Interviewer: The target is bacterial NADH dehydrogenase, possibly just one domain of it, and the binder is a 71-residue miniprotein.
Target sequence: MMGESNEERKPKKVTLIVFSGEMDRAIAAFNIAVGAASMGMETTMFFTFWGLNILKRPNARSKASGFIRKMLSAMSPRGPHRLPLSKLNMLGIGPVMMKKLMKKHSVPGVVEMLSLARQSGVRLIACTVTMELMGISKEALIDEVDSYAGVAAYLGEATHSNVNLFV
Starting binder: DPELEADEEHYRRFKAAYEKELKDAKAFLANPENQNKQLRAFLRMMVAMNGMILAPLKAHIEKRRAELAAQ
Every structure and every binding outcome discussed here is computed, not measured in a laboratory.

Interviewer: The first mutant carries p.Ala17Leu and p.Phe42Met. True or false: this pair of substitutions makes the binder a weaker binder of the target?

Designer: True, it is predicted to become weaker, so the start remains the incumbent. Phe42, on the second helix, lies against target Ile17, Val151, Leu155 and Phe166; Met42 keeps only Ile17 and Phe166. On the first helix, Leu17 holds the same neighbours as Ala17, target Val129 and Glu132. Losing the broad aromatic ring may matter, but the pair can't be separated.

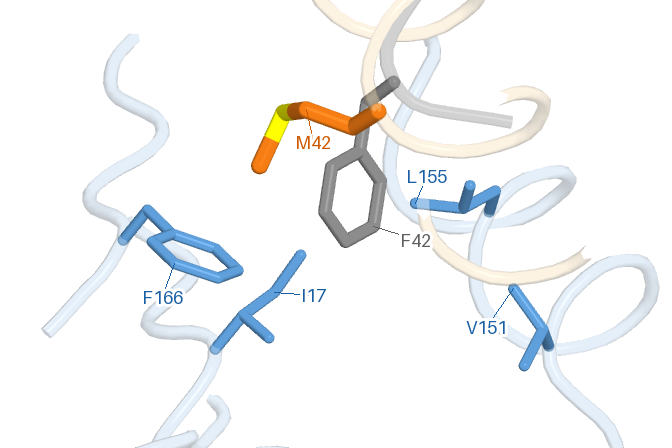
Close-up of p.Phe42Met, with the old side chain gray, the new one orange, and target Ile17, Val151, Leu155 and Phe166 blue. Only one of the repeated predictions is pictured each time, with dashes for its possible hydrogen bonds; some don't hold up in repeat predictions, and the text doesn't count them.

Interviewer: Next, p.Leu39Ser and p.Phe42Leu, both on the second helix. What do they do to the binder's affinity for the target?

Designer: They lower it, according to the prediction, and the incumbent stays. Leu39 sits against target Leu155, Ala158, Thr159 and Asn164, while Ser39 only grazes Leu155 and Thr159. Leu42 is reduced to light touches on Ile17 and Leu155. Both new side chains are smaller, which probably leaves this greasy patch poorly filled. Which one costs more is unknown.

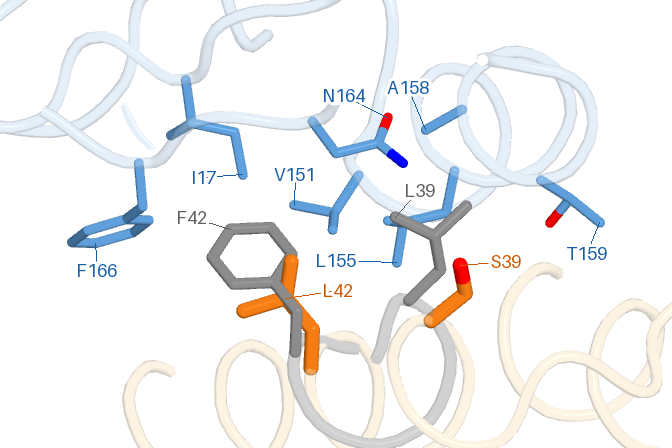
Close-up of p.Leu39Ser and p.Phe42Leu beside target Ile17, Val151, Leu155, Ala158, Thr159, Asn164 and Phe166.

Interviewer: How would you describe the impact of p.Phe28Tyr with p.Leu29Phe on binding?

Designer: Positive, most likely: the mutant is predicted to bind better and becomes the incumbent, carrying both substitutions forward. Near the end of the first helix, Phe28 touches target Leu155, Gly156 and Thr159; Tyr28 keeps the first two. Residue 29 has no steady target contact before or after. Nearby, the binder's Asn34 gains a hydrogen bond to target Thr159, while Leu39 lets go of that residue. These modest changes don't clearly explain the gain.

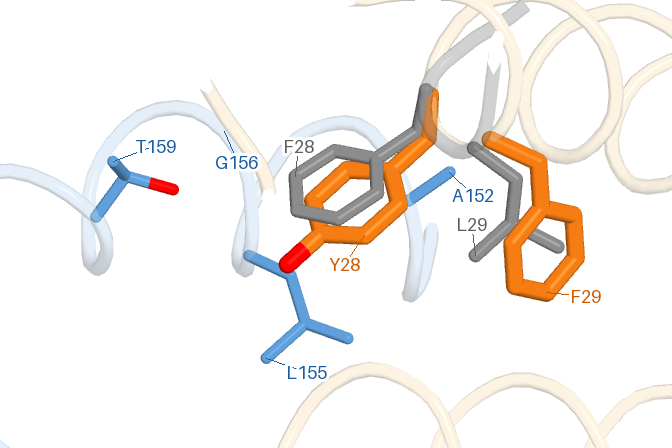
Close-up of p.Phe28Tyr and p.Leu29Phe near target Ala152, Leu155, Gly156 and Thr159.

Interviewer: Now p.Glu21Tyr and p.Met49Val. Pick the right word for this mutant's binding: stronger or weaker?

Designer: Weaker, and by a large margin in the prediction; the incumbent stands. In it, Glu21 on the first helix lies along target Val129, Gly150 and Val151, and its side chain hydrogen-bonds to the backbone of Val151 and Ala152. Met49, on the second helix, meets target Phe19 and Phe49. The mutant yields no reliable modelled placement, so its new contacts can't be read. Loss of the glutamate's charged, hydrogen-bonding group is one plausible factor, but the pair hides each share.

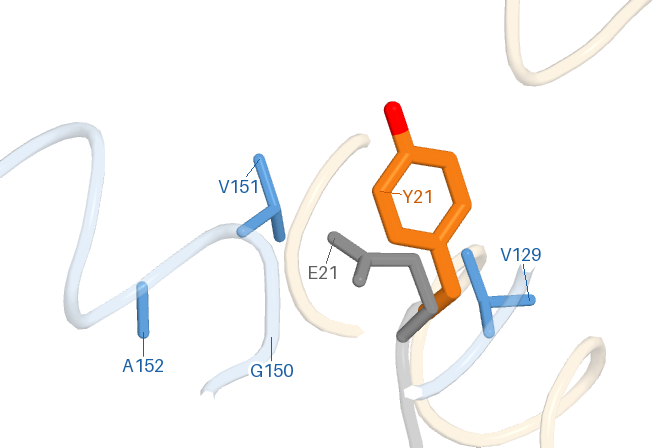
Close-up of p.Glu21Tyr with target Val129, Gly150, Val151 and Ala152.

Interviewer: Does combining p.Arg13Lys with p.Tyr28Ser leave the binding affinity of the binder intact?

Designer: No, affinity is predicted to drop sharply, and the incumbent is retained. Arg13, on the first helix, forms a salt bridge with target Glu132; Lys13 merely brushes it, despite keeping the positive charge. Ser28 abandons Leu155 and Gly156 for a slight touch on target Ala152. Serine is probably too small to replace the aromatic ring, though the lysine may share the blame.

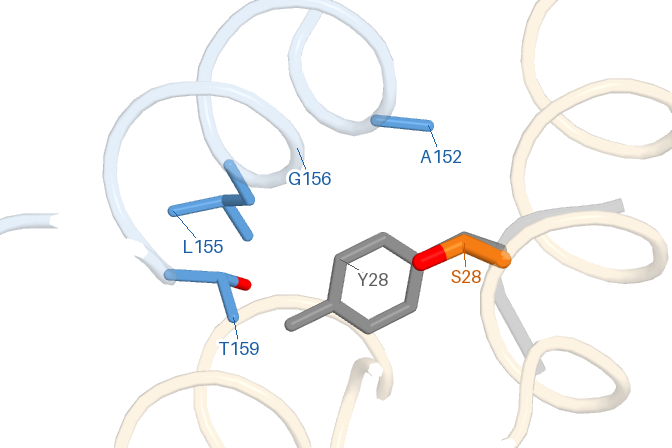
Close-up of p.Tyr28Ser near target Ala152, Leu155, Gly156 and Thr159.

Interviewer: Identify the impact of p.Tyr18Phe and p.Leu39His on the binding strength of this binder.

Designer: Binding strength is predicted to increase, so this mutant becomes the incumbent and both substitutions carry forward. In the previous incumbent, Leu39 rests on target Leu155 alone. His39 keeps that contact, adds Ala158 and Asn164, and hydrogen-bonds to Asn164. A ring that is also polar plausibly suits this mixed patch. Residue 18, on the first helix, grazes target Val129 either way, but its contribution isn't isolated.

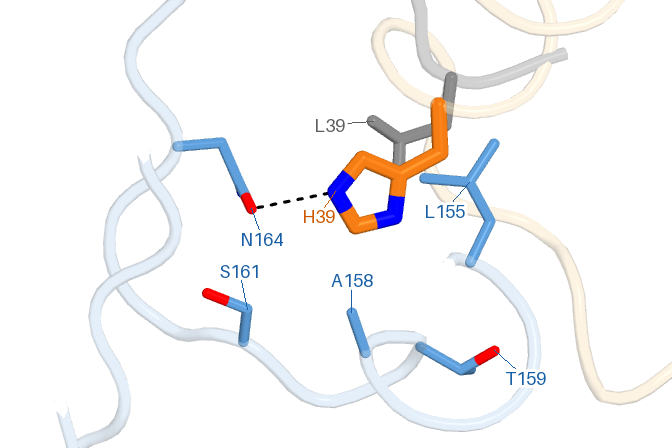
Close-up of p.Leu39His with target Leu155, Ala158, Thr159, Ser161 and Asn164.

Interviewer: True or false: p.Asp7Tyr plus p.Arg13Leu, both on the first helix, makes the binder a weaker binder of the target?

Designer: True, the prediction has it weaker, and the incumbent holds. Tyr7 still lies against target Ser65, as Asp7 does. Leu13 only skims Glu132 and, being uncharged, cannot form arginine's salt bridge, a likely part of the loss. The binder's His10 also gives up its hydrogen bond to the backbone of Ser65. The two substitutions remain entangled.

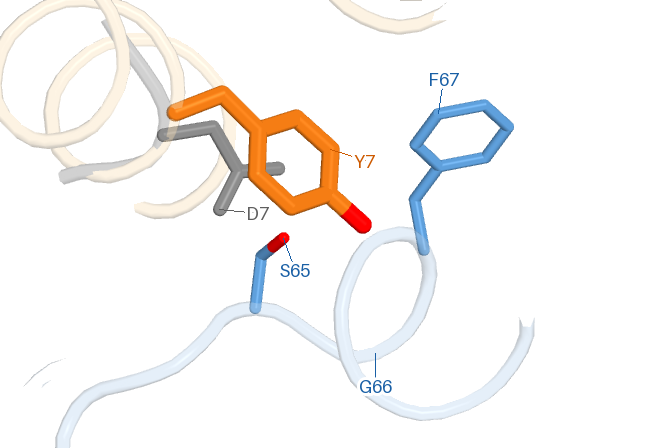
Close-up of p.Asp7Tyr with target Ser65, Gly66 and Phe67.

Interviewer: What do p.Tyr28Phe and p.His60Asn do to the binder's affinity for the target?

Designer: Nothing meaningful; predicted affinity holds about steady, and the incumbent is kept. Phe28 retains Leu155 and Gly156. At the far end of the second helix, Asn60 stays against target Phe67, just as His60 does. Unchanged contacts fit an unchanged result, and suggest that the tyrosine's hydroxyl matters little here.

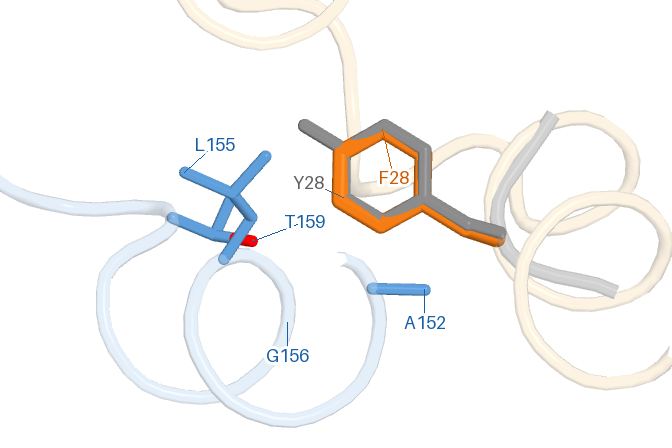
Close-up of p.Tyr28Phe near target Ala152, Leu155, Gly156 and Thr159.

Interviewer: How would you describe the impact of p.His10Phe with p.Met46Ile on binding?

Designer: Negative, most likely, so the incumbent survives. His10, on the first helix, touches target Ala64 and Ile68, and its side chain hydrogen-bonds to the backbone of Ser65, Glu132 and Leu133. Phe10 reaches Ile68, Arg69, Leu72 and Leu133 but has no polar group to make those bonds, a probable cost. On the second helix, Ile46 keeps target Phe49 and Val151 but loses Thr48. His39's hydrogen bond to Asn164 disappears too, so the blame can't be assigned.

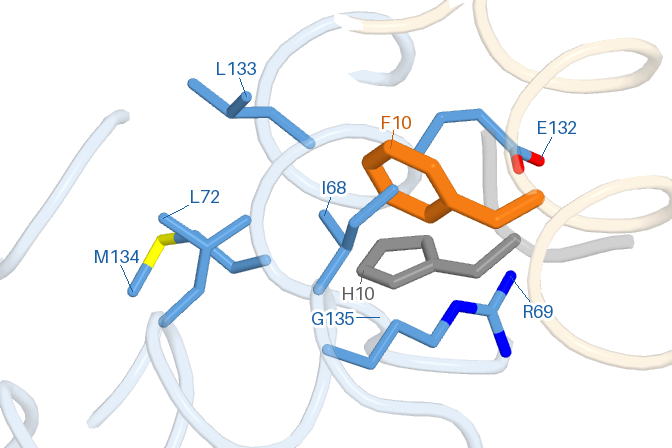
Close-up of p.His10Phe with target Ile68, Arg69, Leu72, Glu132, Leu133, Met134 and Gly135.

Interviewer: A single substitution now, p.Asn36Pro, in the loop between the helices. Pick the right word for its binding: stronger or weaker?

Designer: Weaker, with a large predicted loss; the incumbent remains. Asn36 has only a light touch on target Asn164, so the contact itself seems a poor explanation. The mutant has no dependable modelled placement. Proline's ring restricts the backbone, which may upset the loop joining the helices.

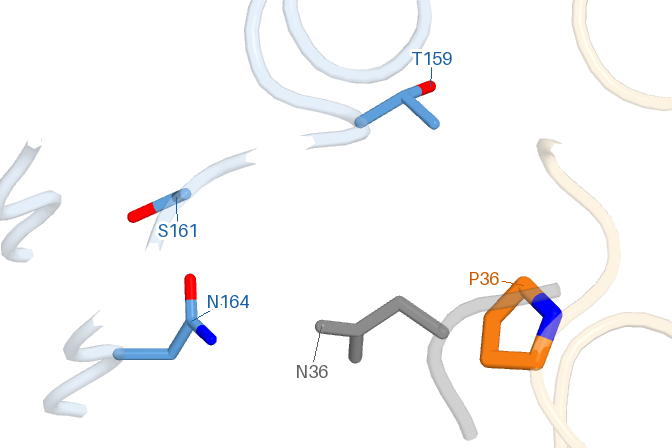
Close-up of p.Asn36Pro, laid onto the earlier design's pose, with target Thr159, Ser161 and Asn164.

Interviewer: Does p.His10Tyr, on its own, leave the binding affinity of the binder intact?

Designer: Yes, affinity is predicted to be about intact, and the incumbent is retained. Tyr10 touches the same four target residues as Phe10 did, but also hydrogen-bonds to the backbone of Leu133. Elsewhere, the binder's Glu3 gains a salt bridge with target Lys70, while His39 loses its bond to Asn164. Gains and losses plausibly offset each other.

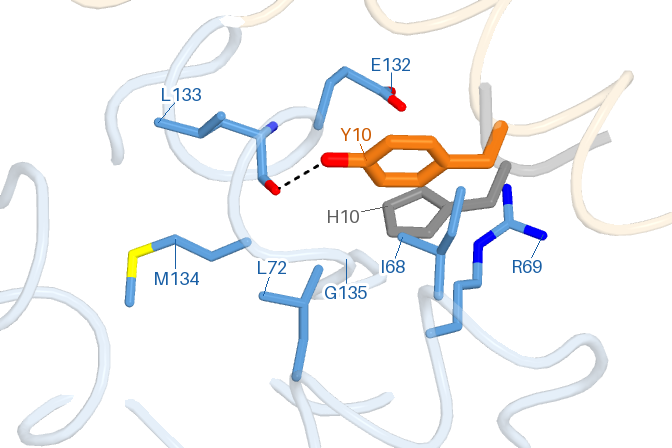
Close-up of p.His10Tyr with target Ile68, Arg69, Leu72, Glu132, Leu133, Met134 and Gly135.

Interviewer: Identify the impact of p.Phe42Met alone on the binding strength of this binder.

Designer: Binding strength is predicted to decrease, leaving the incumbent in place. Met42 keeps target Ile17 and Phe166 but loses Val151, and the neighbouring Met45 loses target Phe19. With no partner substitution this time, the loss belongs to position 42: methionine is greasy too, but likely a poorer filler than the flat aromatic ring.

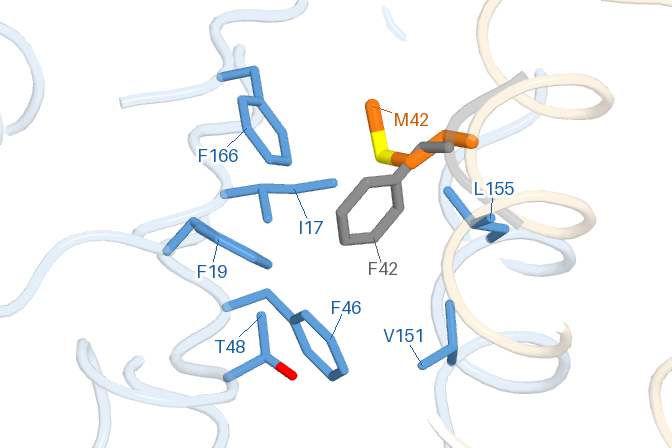
Close-up of p.Phe42Met with target Ile17, Phe19, Phe46, Thr48, Val151, Leu155 and Phe166.

Interviewer: True or false: p.Ala25Leu and p.Asn36Phe together make the binder a weaker binder of the target?

Designer: True, and much weaker in the prediction; the incumbent stays. Ala25, on the first helix, grazes target Ala152, and Asn36 in the loop grazes Asn164. No trustworthy placement emerges for the mutant. Both replacements are much bulkier, so crowding is possible, but neither can be singled out.

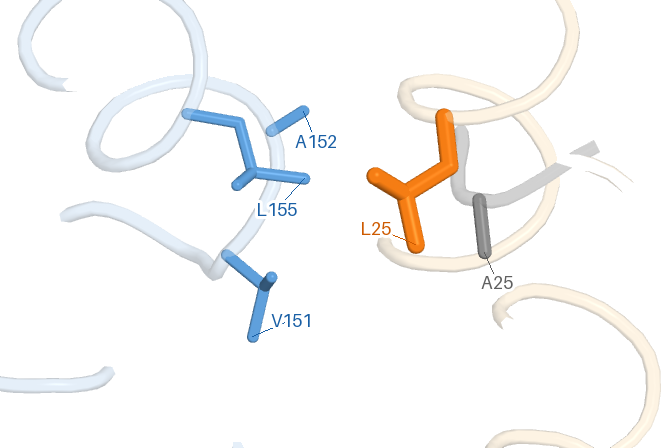
Close-up of p.Ala25Leu with target Val151, Ala152 and Leu155.

Interviewer: What does p.Pro56Met do to the binder's affinity for the target?

Designer: It raises it, by prediction, and the mutant becomes the incumbent with Met56 carried forward. On the second helix, both Pro56 and Met56 lie against target Phe67 and Met71. Methionine's longer, flexible, greasy side chain probably suits those neighbours better. Elsewhere, the binder's Ile53 gains target Phe49, and Asp7 now hydrogen-bonds to Ser65.

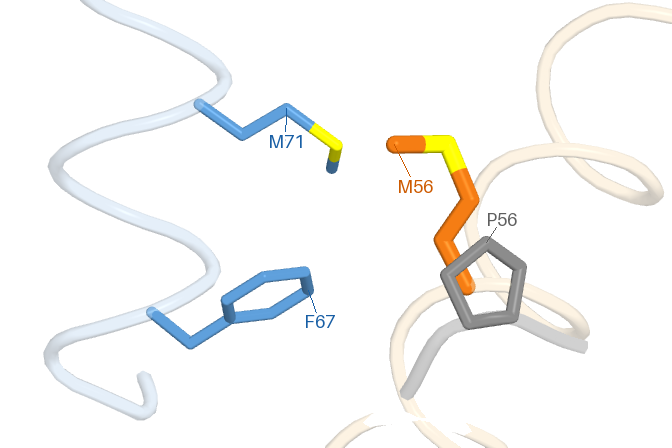
Close-up of p.Pro56Met with target Phe67 and Met71.

Interviewer: How would you describe the impact of p.Tyr28Phe with p.Met46Glu on binding?

Designer: Strongly negative, most likely, so the incumbent stands. Phe28 again keeps Leu155 and Gly156. Glu46 still meets Phe49 and Val151 but loses Thr48, and the binder's Ile53 loses Phe49. A negative charge beside greasy residues is a likely problem. Since p.Tyr28Phe was also in a mutant predicted to be about level, suspicion falls on Glu46, without proof.

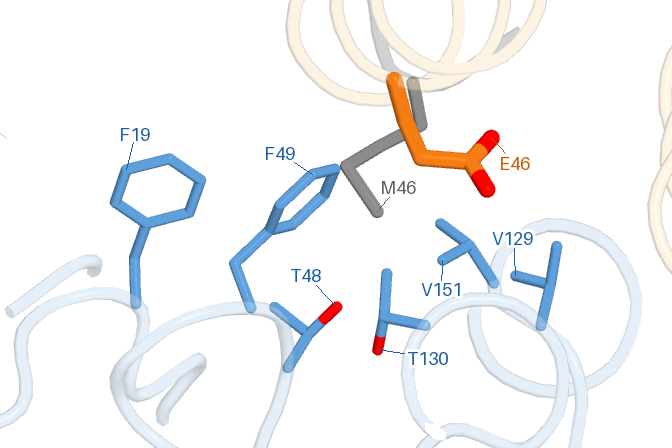
Close-up of p.Met46Glu with target Phe19, Thr48, Phe49, Val129, Thr130 and Val151.

Interviewer: And p.Glu21Leu alone: stronger or weaker binding?

Designer: Weaker, the prediction says, and the incumbent is unchanged. Leu21 keeps Val129 but loses Gly150, Val151 and both hydrogen bonds to the backbone of Val151 and Ala152. Leucine cannot make those bonds, which likely outweighs a new contact between the binder's Phe42 and target Leu155.

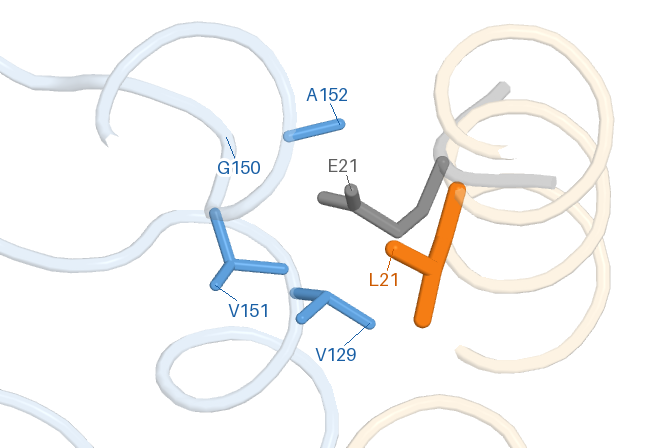
Close-up of p.Glu21Leu with target Val129, Gly150, Val151 and Ala152.

Interviewer: Which design stands at the end, and how does it compare with the start?

Designer: The p.Pro56Met mutant, which also carries p.Tyr18Phe, p.Phe28Tyr, p.Leu29Phe and p.Leu39His. It is predicted to bind far better than the start.
Final design: DPELEADEEHYRRFKAAFEKELKDAKAYFANPENQNKQHRAFLRMMVAMNGMILAMLKAHIEKRRAELAAQ

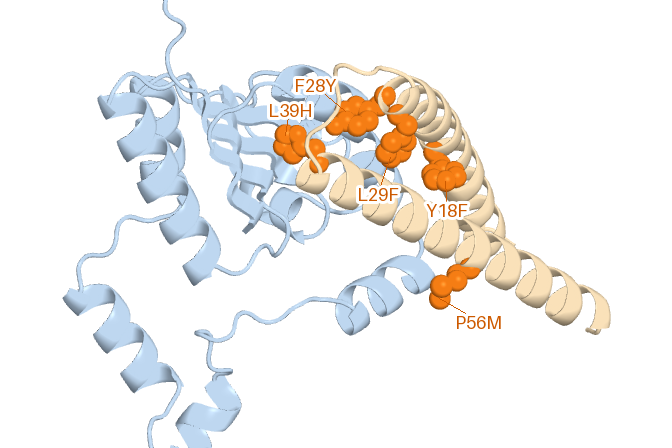
The whole final complex, with the target pale blue, the binder pale orange, and the side chains that differ from the start as orange spheres.

Interviewer: So what does this target want from a binder?

Designer: On the first helix, the predictions favor glutamate at 21, where its side chain can bond to the target's exposed backbone; leucine alone loses, and tyrosine loses heavily in a pair. Position 10 wants a hydrogen-bonding ring: histidine and tyrosine come out about level, while phenylalanine appears only in a losing pair. Arginine at 13 looks useful for its salt bridge with target Glu132, though lysine and leucine were each tried only alongside another substitution. Position 28 favors an aromatic ring, tyrosine or phenylalanine; serine sits in a badly losing pair.

On the second helix, keep phenylalanine at 42, since methionine loses even alone. Methionine is favored at 56, against target Phe67 and Met71, and looks best at 46, where a charge is a likely hazard. Histidine at 39 appears in a winning pair, serine in a losing one. Finally, avoid proline at loop position 36, and be wary of bulk there.